The target was the protein export cytoplasm protein SecA ATPase RNA helicase (TC 3.A.5.1.1).

Target sequence: MSQSPINIRQATPQDAQAIADFNSLMAMETEGKTLQPDTIFSGVTNMIANPAYGYYLVAEQDGQVVGSLMVTSEWSDWRDGLFWWIQSVYIRKEWRRQGIYRKLYDMVKTLAAENGNICGYRLYVEKDNLKAQQTYQSLGMTETDYFIYEAMTES

Starting nanobody, numbered sequentially along the chain: EVQLVESGGRLVRTGGSLRLSCAASGRTGRIGMMGWFRQAPGKEREVVAAIIIKTGRPWHADFVKGRFTISRDNAKNTVYLQMNSLKPEDTAVYYCAAYAYSSELGRYEEYWGQGTQVTVSS

Predicted complex (target, then binder):
Amino acid sequence: MSQSPINIRQATPQDAQAIADFNSLMAMETEGKTLQPDTIFSGVTNMIANPAYGYYLVAEQDGQVVGSLMVTSEWSDWRDGLFWWIQSVYIRKEWRRQGIYRKLYDMVKTLAAENGNICGYRLYVEKDNLKAQQTYQSLGMTETDYFIYEAMTES
Amino acid sequence: EVQLVESGGRLVRTGGSLRLSCAASGRTGRIGMMGWFRQAPGKEREVVAAIIIKTGRPWHADFVKGRFTISRDNAKNTVYLQMNSLKPEDTAVYYCAAYAYSSELGRYEEYWGQGTQVTVSS
Repeated sequence: MSQSPINIRQATPQDAQAIADFNSLMAMETEGKTLQPDTIFSGVTNMIANPAYGYYLVAEQDGQVVGSLMVTSEWSDWRDGLFWWIQSVYIRKEWRRQGIYRKLYDMVKTLAAENGNICGYRLYVEKDNLKAQQTYQSLGMTETDYFIYEAMTES
Repeated sequence: EVQLVESGGRLVRTGGSLRLSCAASGRTGRIGMMGWFRQAPGKEREVVAAIIIKTGRPWHADFVKGRFTISRDNAKNTVYLQMNSLKPEDTAVYYCAAYAYSSELGRYEEYWGQGTQVTVSS
């Protein structure tokens, strides 16, 4: 019996709860953090409904969403183009090591070629996550010379 | 919890217009998003449009852009689907859906109406 292929597509609102679940699982697995359900659901639905923020891709098999990632944009005035940031990557444990991230990344590259204004891809990765860093290097990414600094607003 | 009642489905001619309504009742204060889905005979259910209740920001599937418009009336807890330039391919049962937070489950849940039939004749 042949297995159903993995399909990569842009997310629709029907995917919002699955993507919110993935982000909550990722936050717990990588940072030990619990996300607030209302906040993450709202963040996901706002992203899906507002293409100016970016988009999600989902990987699915037999109607089941098994992985996702988010793409956001950064304007580079030096390059007169957009960097696409790959964020919020999650693949269900049972589907890992099947090349699904590579399929998702290849779709990002396909969409970038169709856009015509994408000058590069960026992501951030924890300093101690050597396995992920090796994966990104195998895809042609290199470490930059910059640190990321942040300050949170009060609300 | 949340109950959804669709109305407005009927027979229309190709090129015609139709407005669907979906009224939400029950515990509506935790609805984050509402939307319209459709299912034609022999096909899978597909999302047509959605709207974020708090902001009113809409989403429309590519196959209906320029023809269908989702909107809301928060005072009535109602969303609408304005359908213009209807084609026989739009013939389907149209379902309203709402996504509302369940404190019992700690996540958003899907609620569905019973559907309203739209038939577009040539």

None of these binders was made or tested, and every structure and binding outcome is a computed prediction.

## Candidate 1: E110→P

The binder's E110, in CDR3, had no lasting contact with the target. With E110→P, predicted affinity rose sharply over the starting design, and the mutation was carried forward. Proline made no steady contact either, but the binder's R57 gained a hydrogen bond to target N50, while its I52 left target N46. Proline restricts the backbone, so it may have steadied the loop in a useful shape.

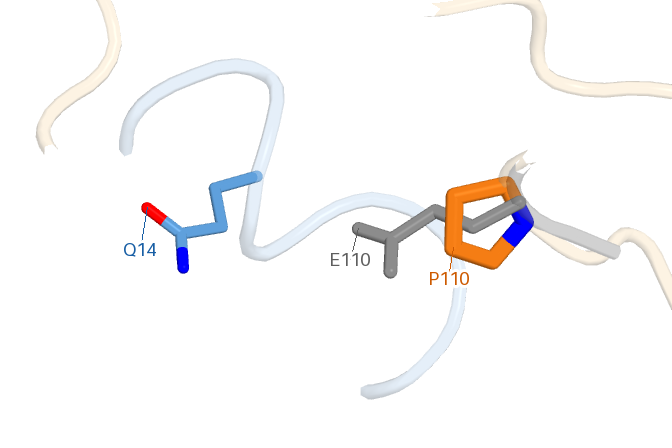
E110→P near target Q14, with the old side chain gray, the new one orange and the target blue. These views use one predicted model apiece and draw its polar contacts as dashes; the description keeps to bonds found in a majority of the models.

## Candidate 2: W59→I

In CDR2, W59 rested against target T12, P13 and I48. With W59→I in place, the modelled binder fell far short of the best design so far. No reliable bound arrangement emerged, perhaps because a small branched side chain could not replace tryptophan's broad ring.

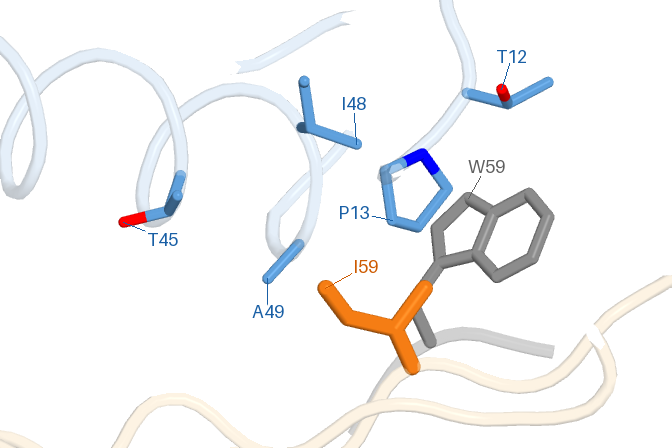
W59→I with target T12, P13, T45, I48 and A49.

## Candidate 3: W59→M

The same tryptophan, lying across target T12, P13 and I48, became a flexible methionine. Under W59→M, interaction with the target was predicted to be strongly disfavoured, so tryptophan stayed. Methionine reached target P13, I48 and A49 but missed T12, and the binder's I52 shifted from target A49 to N46. Hydrophobic character alone seemed insufficient here.

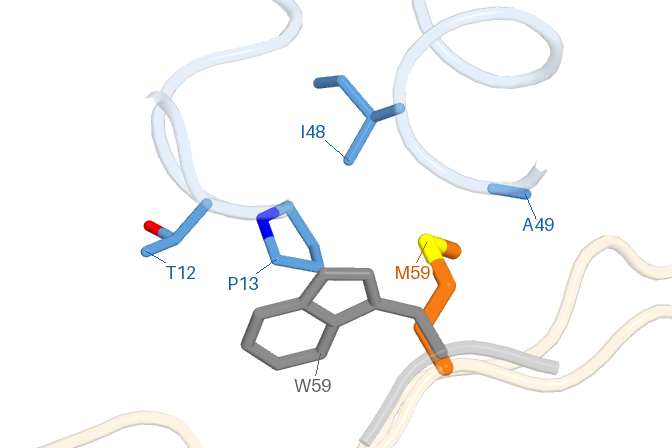
W59→M with target T12, P13, I48 and A49.

## Candidate 4: Y101→F

Y101 in CDR3 leaned on target P37. If Y101→F were made, the prediction suggested, binding would be about the same, and tyrosine was retained. Phenylalanine kept the P37 contact, implying that the hydroxyl added little.

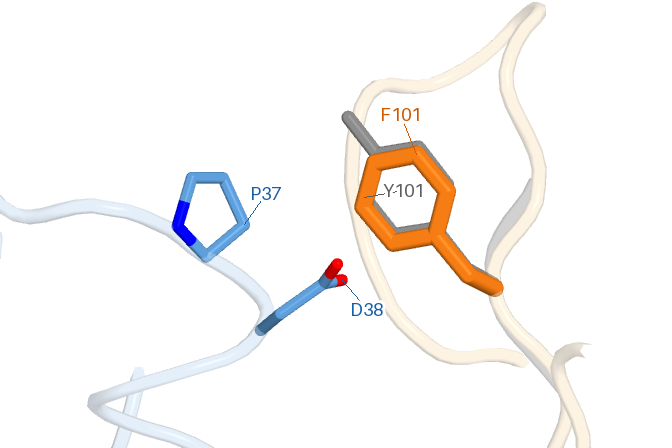
Y101→F beside target P37 and D38.

## Candidate 5: Y108→S

Y108 in CDR3 lay against target D38 and F41, with a hydrogen bond to D38 and a backbone hydrogen bond to target Q17. The computed outcome of Y108→S was a large loss in binding. The binder could not be placed with confidence, plausibly because serine was too small to cover the surface beneath the ring.

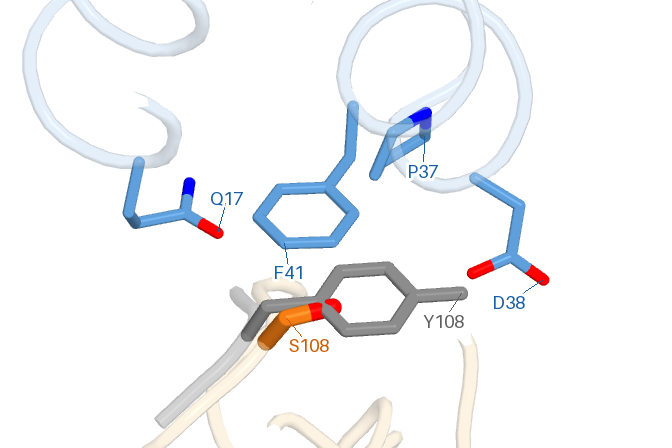
Y108→S with target Q17, P37, D38 and F41.

## Candidate 6: Y99→E and G106→L

Within CDR3, Y99 pressed on target F41 and G106 grazed target P37. With Y99→E and G106→L, predicted affinity dropped far below that of the best design so far. E99 still met F41, L106 found no steady partner, and the binder's R57 lost its contacts with target A49 and N50. A charge beside an aromatic ring or the loss of glycine's flexibility could have been responsible.

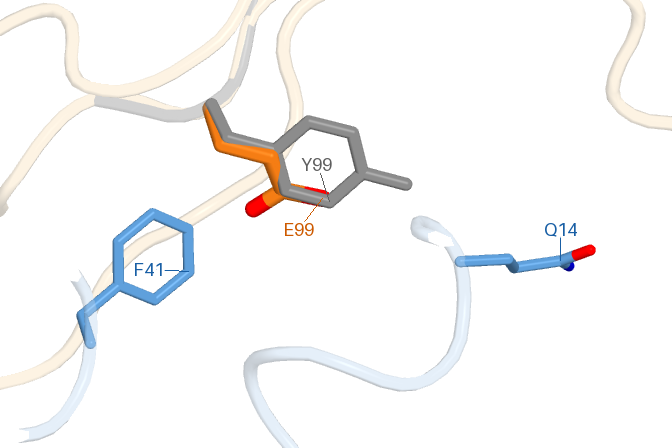
Y99→E near target Q14 and F41.

## Candidate 7: R57→N

R57 in CDR2 touched target A49 and N50, forming a hydrogen bond with the latter. With R57→N in place, the modelled binder roughly matched the best design so far and did not replace it. The shorter asparagine only brushed target N46, A49 and N50, suggesting that arginine's contacts were dispensable.

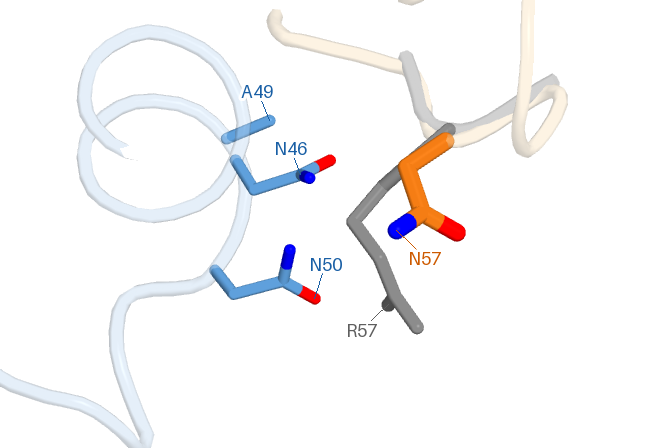
R57→N with target N46, A49 and N50.

## Candidate 8: Y108→V

Valine replaced the CDR3 tyrosine that covered target D38 and F41 and bonded to Q17 and D38. Under Y108→V, binding was expected to weaken. Valine kept the Q17 backbone bond and the F41 contact but lost D38, which the binder's Y101 now touched. Binder V47 and R107 also slipped off target T12 and Q17, respectively. A small hydrophobic group apparently did only part of the ring's job.

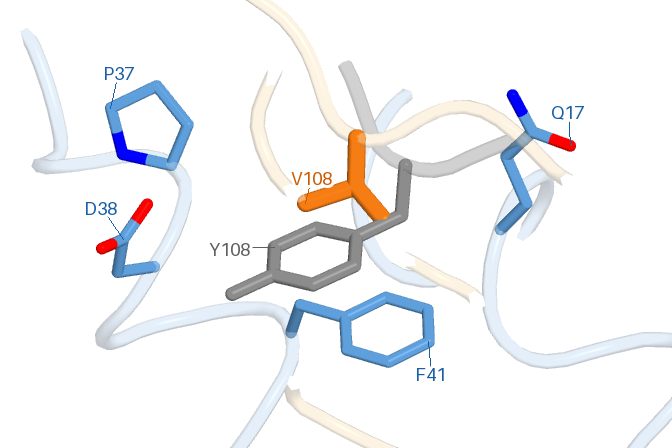
Y108→V with target Q17, P37, D38 and F41.

## Candidate 9: I52→Y, W59→L and R107→K

In CDR2, I52 contacted target T45 and A49, and W59 covered T12, P13 and I48. R107 in CDR3 lay against target Q17 and formed a salt bridge with D21. If all three mutations were made, predicted binding would be severely compromised. The binder settled in a different pose, with Y52 hydrogen-bonded to target D21 and S24, L59 against D21 and L25, and K107 skimming G32 and T34. Changing several contact residues at once probably undid the original fit.

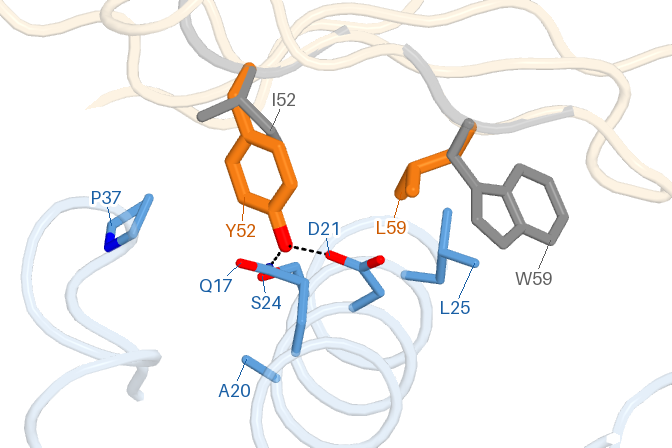
I52→Y and W59→L near target D21, S24 and L25, with the old binder laid onto the new pose.

## Candidate 10: R57→N and L105→T

Binder R57 still touched target A49 and bonded to N50, whereas L105 in CDR3 had no stable target contact. The predicted outcome of R57→N with L105→T was improved binding, and both were kept. N57 only grazed A49 and N50, and T105 gained no steady partner. Since R57→N alone had been neutral, the gain probably involved L105→T, by itself or in combination, though the contacts did not explain it.

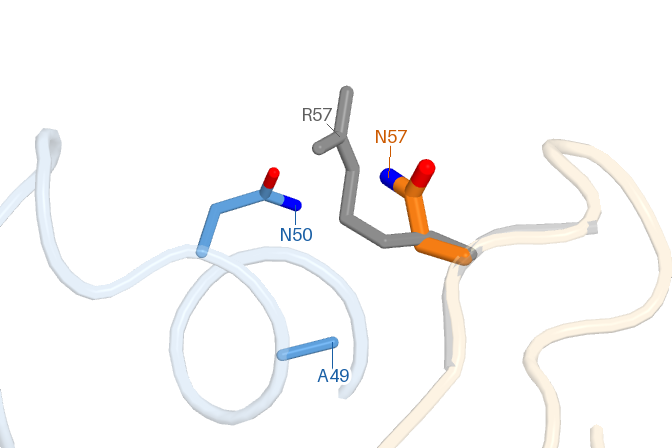
R57→N beside target A49 and N50.

## Candidate 11: Y99→T and Y108→H

Both CDR3 tyrosines touched target F41, and Y108 also engaged target Q17 and D38. With Y99→T and Y108→H, computed affinity fell steeply relative to the best design so far. Both replacements kept their predecessors' contacts, leaving no obvious cause. Smaller side chains may have covered F41 less well.

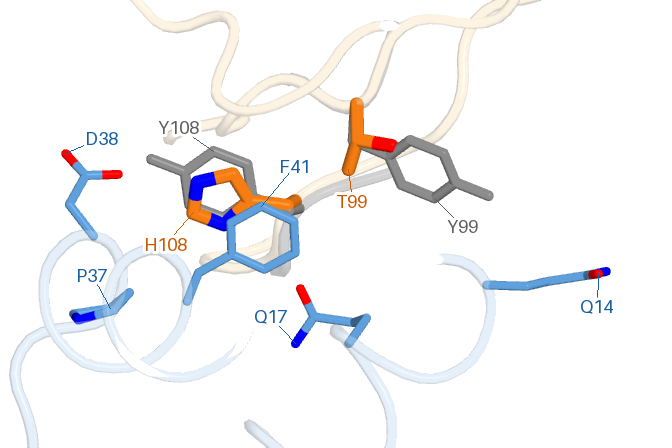
Y108→H and Y99→T with target Q14, Q17, P37, D38 and F41.

## Candidate 12: Y99→R and Y101→W

Binder Y99 sat against target F41, and Y101 against target P37. With Y99→R and Y101→W in place, the binder was predicted to underperform the best design so far by a wide margin. Each new residue kept its partner, but M33 in CDR1 lost contact with F41. Either the added charge or the bulkier ring might have disturbed this hydrophobic cluster.

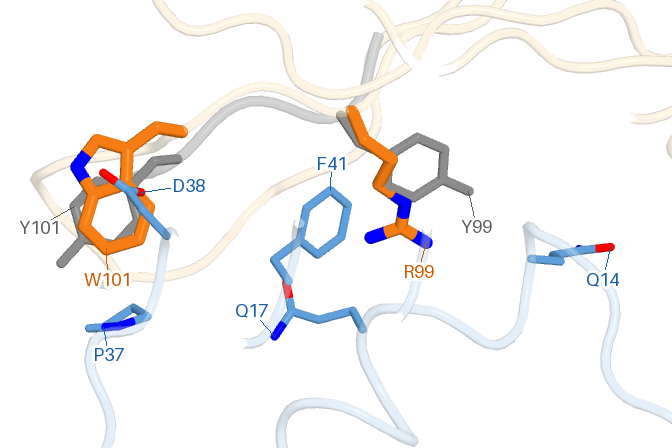
Y99→R and Y101→W with target Q14, Q17, P37, D38 and F41.

## Candidate 13: R30→K, R107→H and Y108→H

R30 in CDR1 and R107 in CDR3 formed salt bridges with target D38 and D21, respectively, while Y108 engaged target Q17, D38 and F41. Under the triple mutation, modelled interaction was heavily disfavoured. K30 scarcely reached D38, H107 kept only its contact with Q17, and H108 preserved the tyrosine's contacts. The missing salt bridges offered a likely explanation, although H108 could also have contributed.

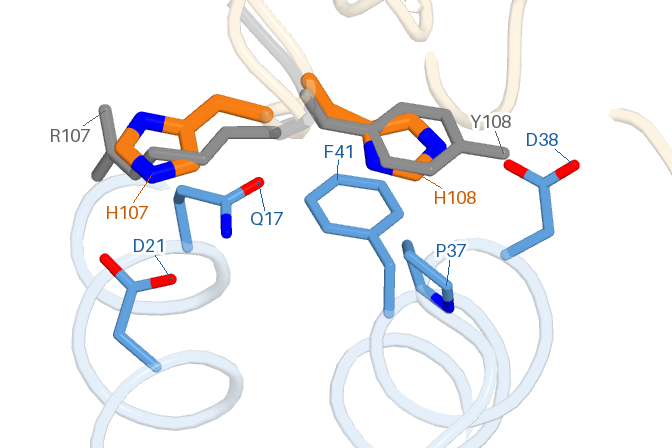
Y108→H and R107→H with target Q17, D21, P37, D38 and F41.

## Candidate 14: A50→L, Y101→H and Y108→R

A50 in CDR2 nestled against target P13, Y101 met target P37, and Y108 engaged target Q17, D38 and F41. Were these three mutations made, binding would be expected to suffer greatly. No dependable pose was found, so the cause stayed uncertain. Leucine may have crowded P13, or the more polar CDR3 residues may have suited P37 and F41 poorly.

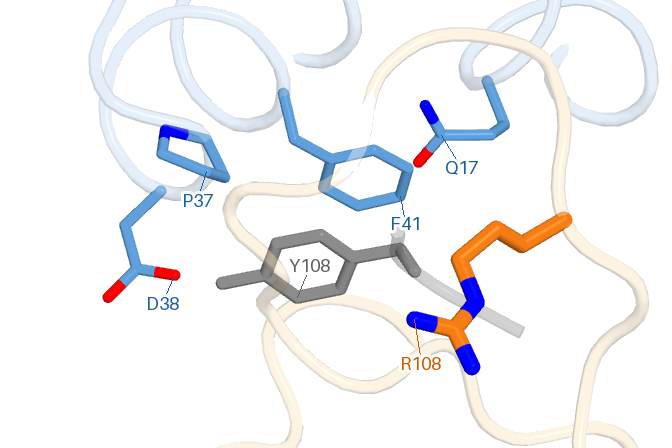
Y108→R with target Q17, P37, D38 and F41, the variant laid onto the earlier design's pose.

## Candidate 15: T55→S, P58→T and Y108→F

In CDR2, T55 hydrogen-bonded to target N46 and P58 brushed target A49. In CDR3, Y108 bonded to target Q17 and D38 and lay on D38 and F41. The computed outcome of the three mutations was an improvement in binding, and all were carried forward.

S55 and T58 kept the earlier contacts, and the binder's N57 gained a hydrogen bond to N46. F108 lost the hydrogen bond to D38 but retained the other contacts and added target P37. The ring therefore seemed to matter more than its hydroxyl, although the gain could not be assigned to any one mutation.

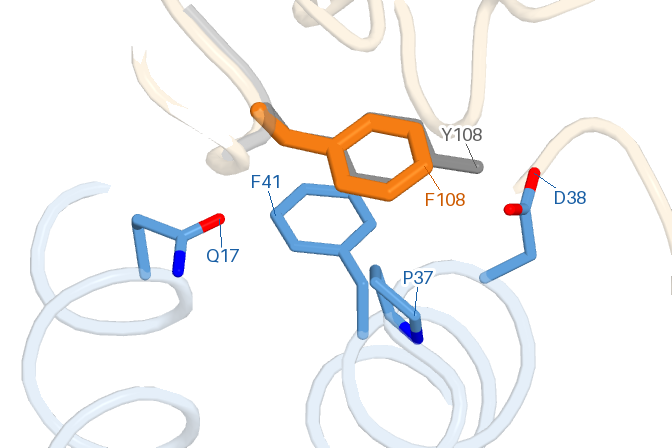
Y108→F with target Q17, P37, D38 and F41.

## Candidate 16: R30→G, F108→Y and P110→E

Binder R30 paired with target D38, F108 engaged target Q17, P37, D38 and F41, and P110 had no steady partner. With R30→G and the two reversions, predicted affinity decreased relative to the best design so far. G30 lost the salt bridge, Y108 lost P37 without regaining its hydrogen bond to D38, and E110 grazed target Q14. The lost contacts or a looser CDR3 could have accounted for the decline.

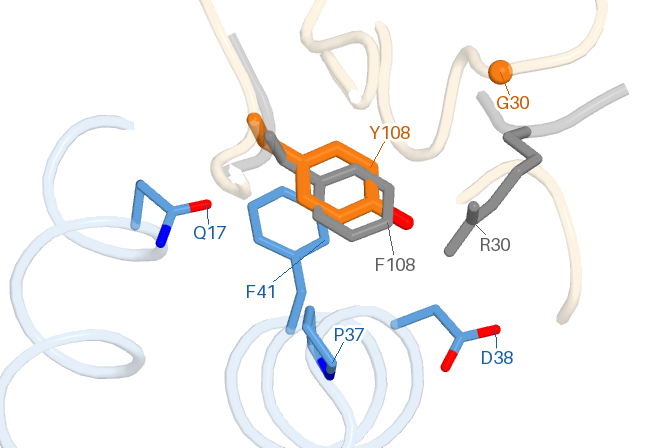
F108→Y and R30→G with target Q17, P37, D38 and F41.

## Candidate 17: R107→G

Binder R107 lay along target Q17 and paired with D21. With R107→G in place, the modelled binder bound less well than the best design so far. Glycine made only glancing contact with Q17 and no salt bridge. This single mutation suggested that arginine's contacts were useful, though added loop flexibility may also have mattered.

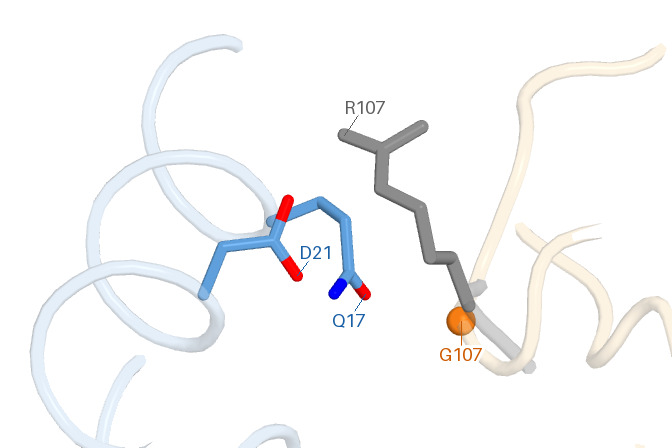
R107→G beside target Q17 and D21.

## The resulting design

The best design overall was candidate 15, carrying T55→S, R57→N, P58→T, L105→T, Y108→F and E110→P. It was predicted to bind far better than the starting nanobody, and its interface was modelled with confidence.

Final sequence: EVQLVESGGRLVRTGGSLRLSCAASGRTGRIGMMGWFRQAPGKEREVVAAIIIKSGNTWHADFVKGRFTISRDNAKNTVYLQMNSLKPEDTAVYYCAAYAYSSETGRFEPYWGQGTQVTVSS

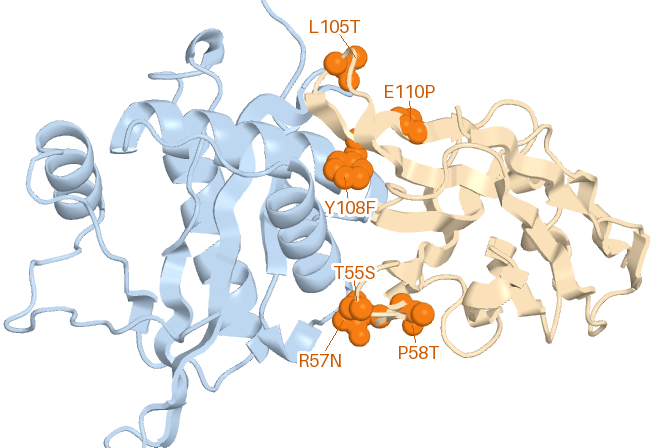
The whole final complex, with the target pale blue, the binder pale orange and the side chains that differ from the start as orange spheres.

## What the predictions favoured

The predictions favoured aromatic side chains against the target's helices: tryptophan at binder position 59 over T12, P13, I48 and A49, phenylalanine at 108 over P37, D38 and F41, and tyrosine or phenylalanine at 101 against P37. Tyrosine at 99 and a small alanine at 50 also seemed worth keeping, though they were changed only alongside other residues. Binder M33, F37, V47 and I52 completed the packing.

Around this core, the favoured design had arginines at 30 and 107 facing target D38 and D21, and small polar residues at 55 and 57 bonding to target N46. Proline at 110, and probably threonine at 105, helped without steady target contact. The predictions argued against replacing the rings at 59 or 108 with smaller side chains, giving up the salt bridges and, less certainly, placing a charge beside target F41.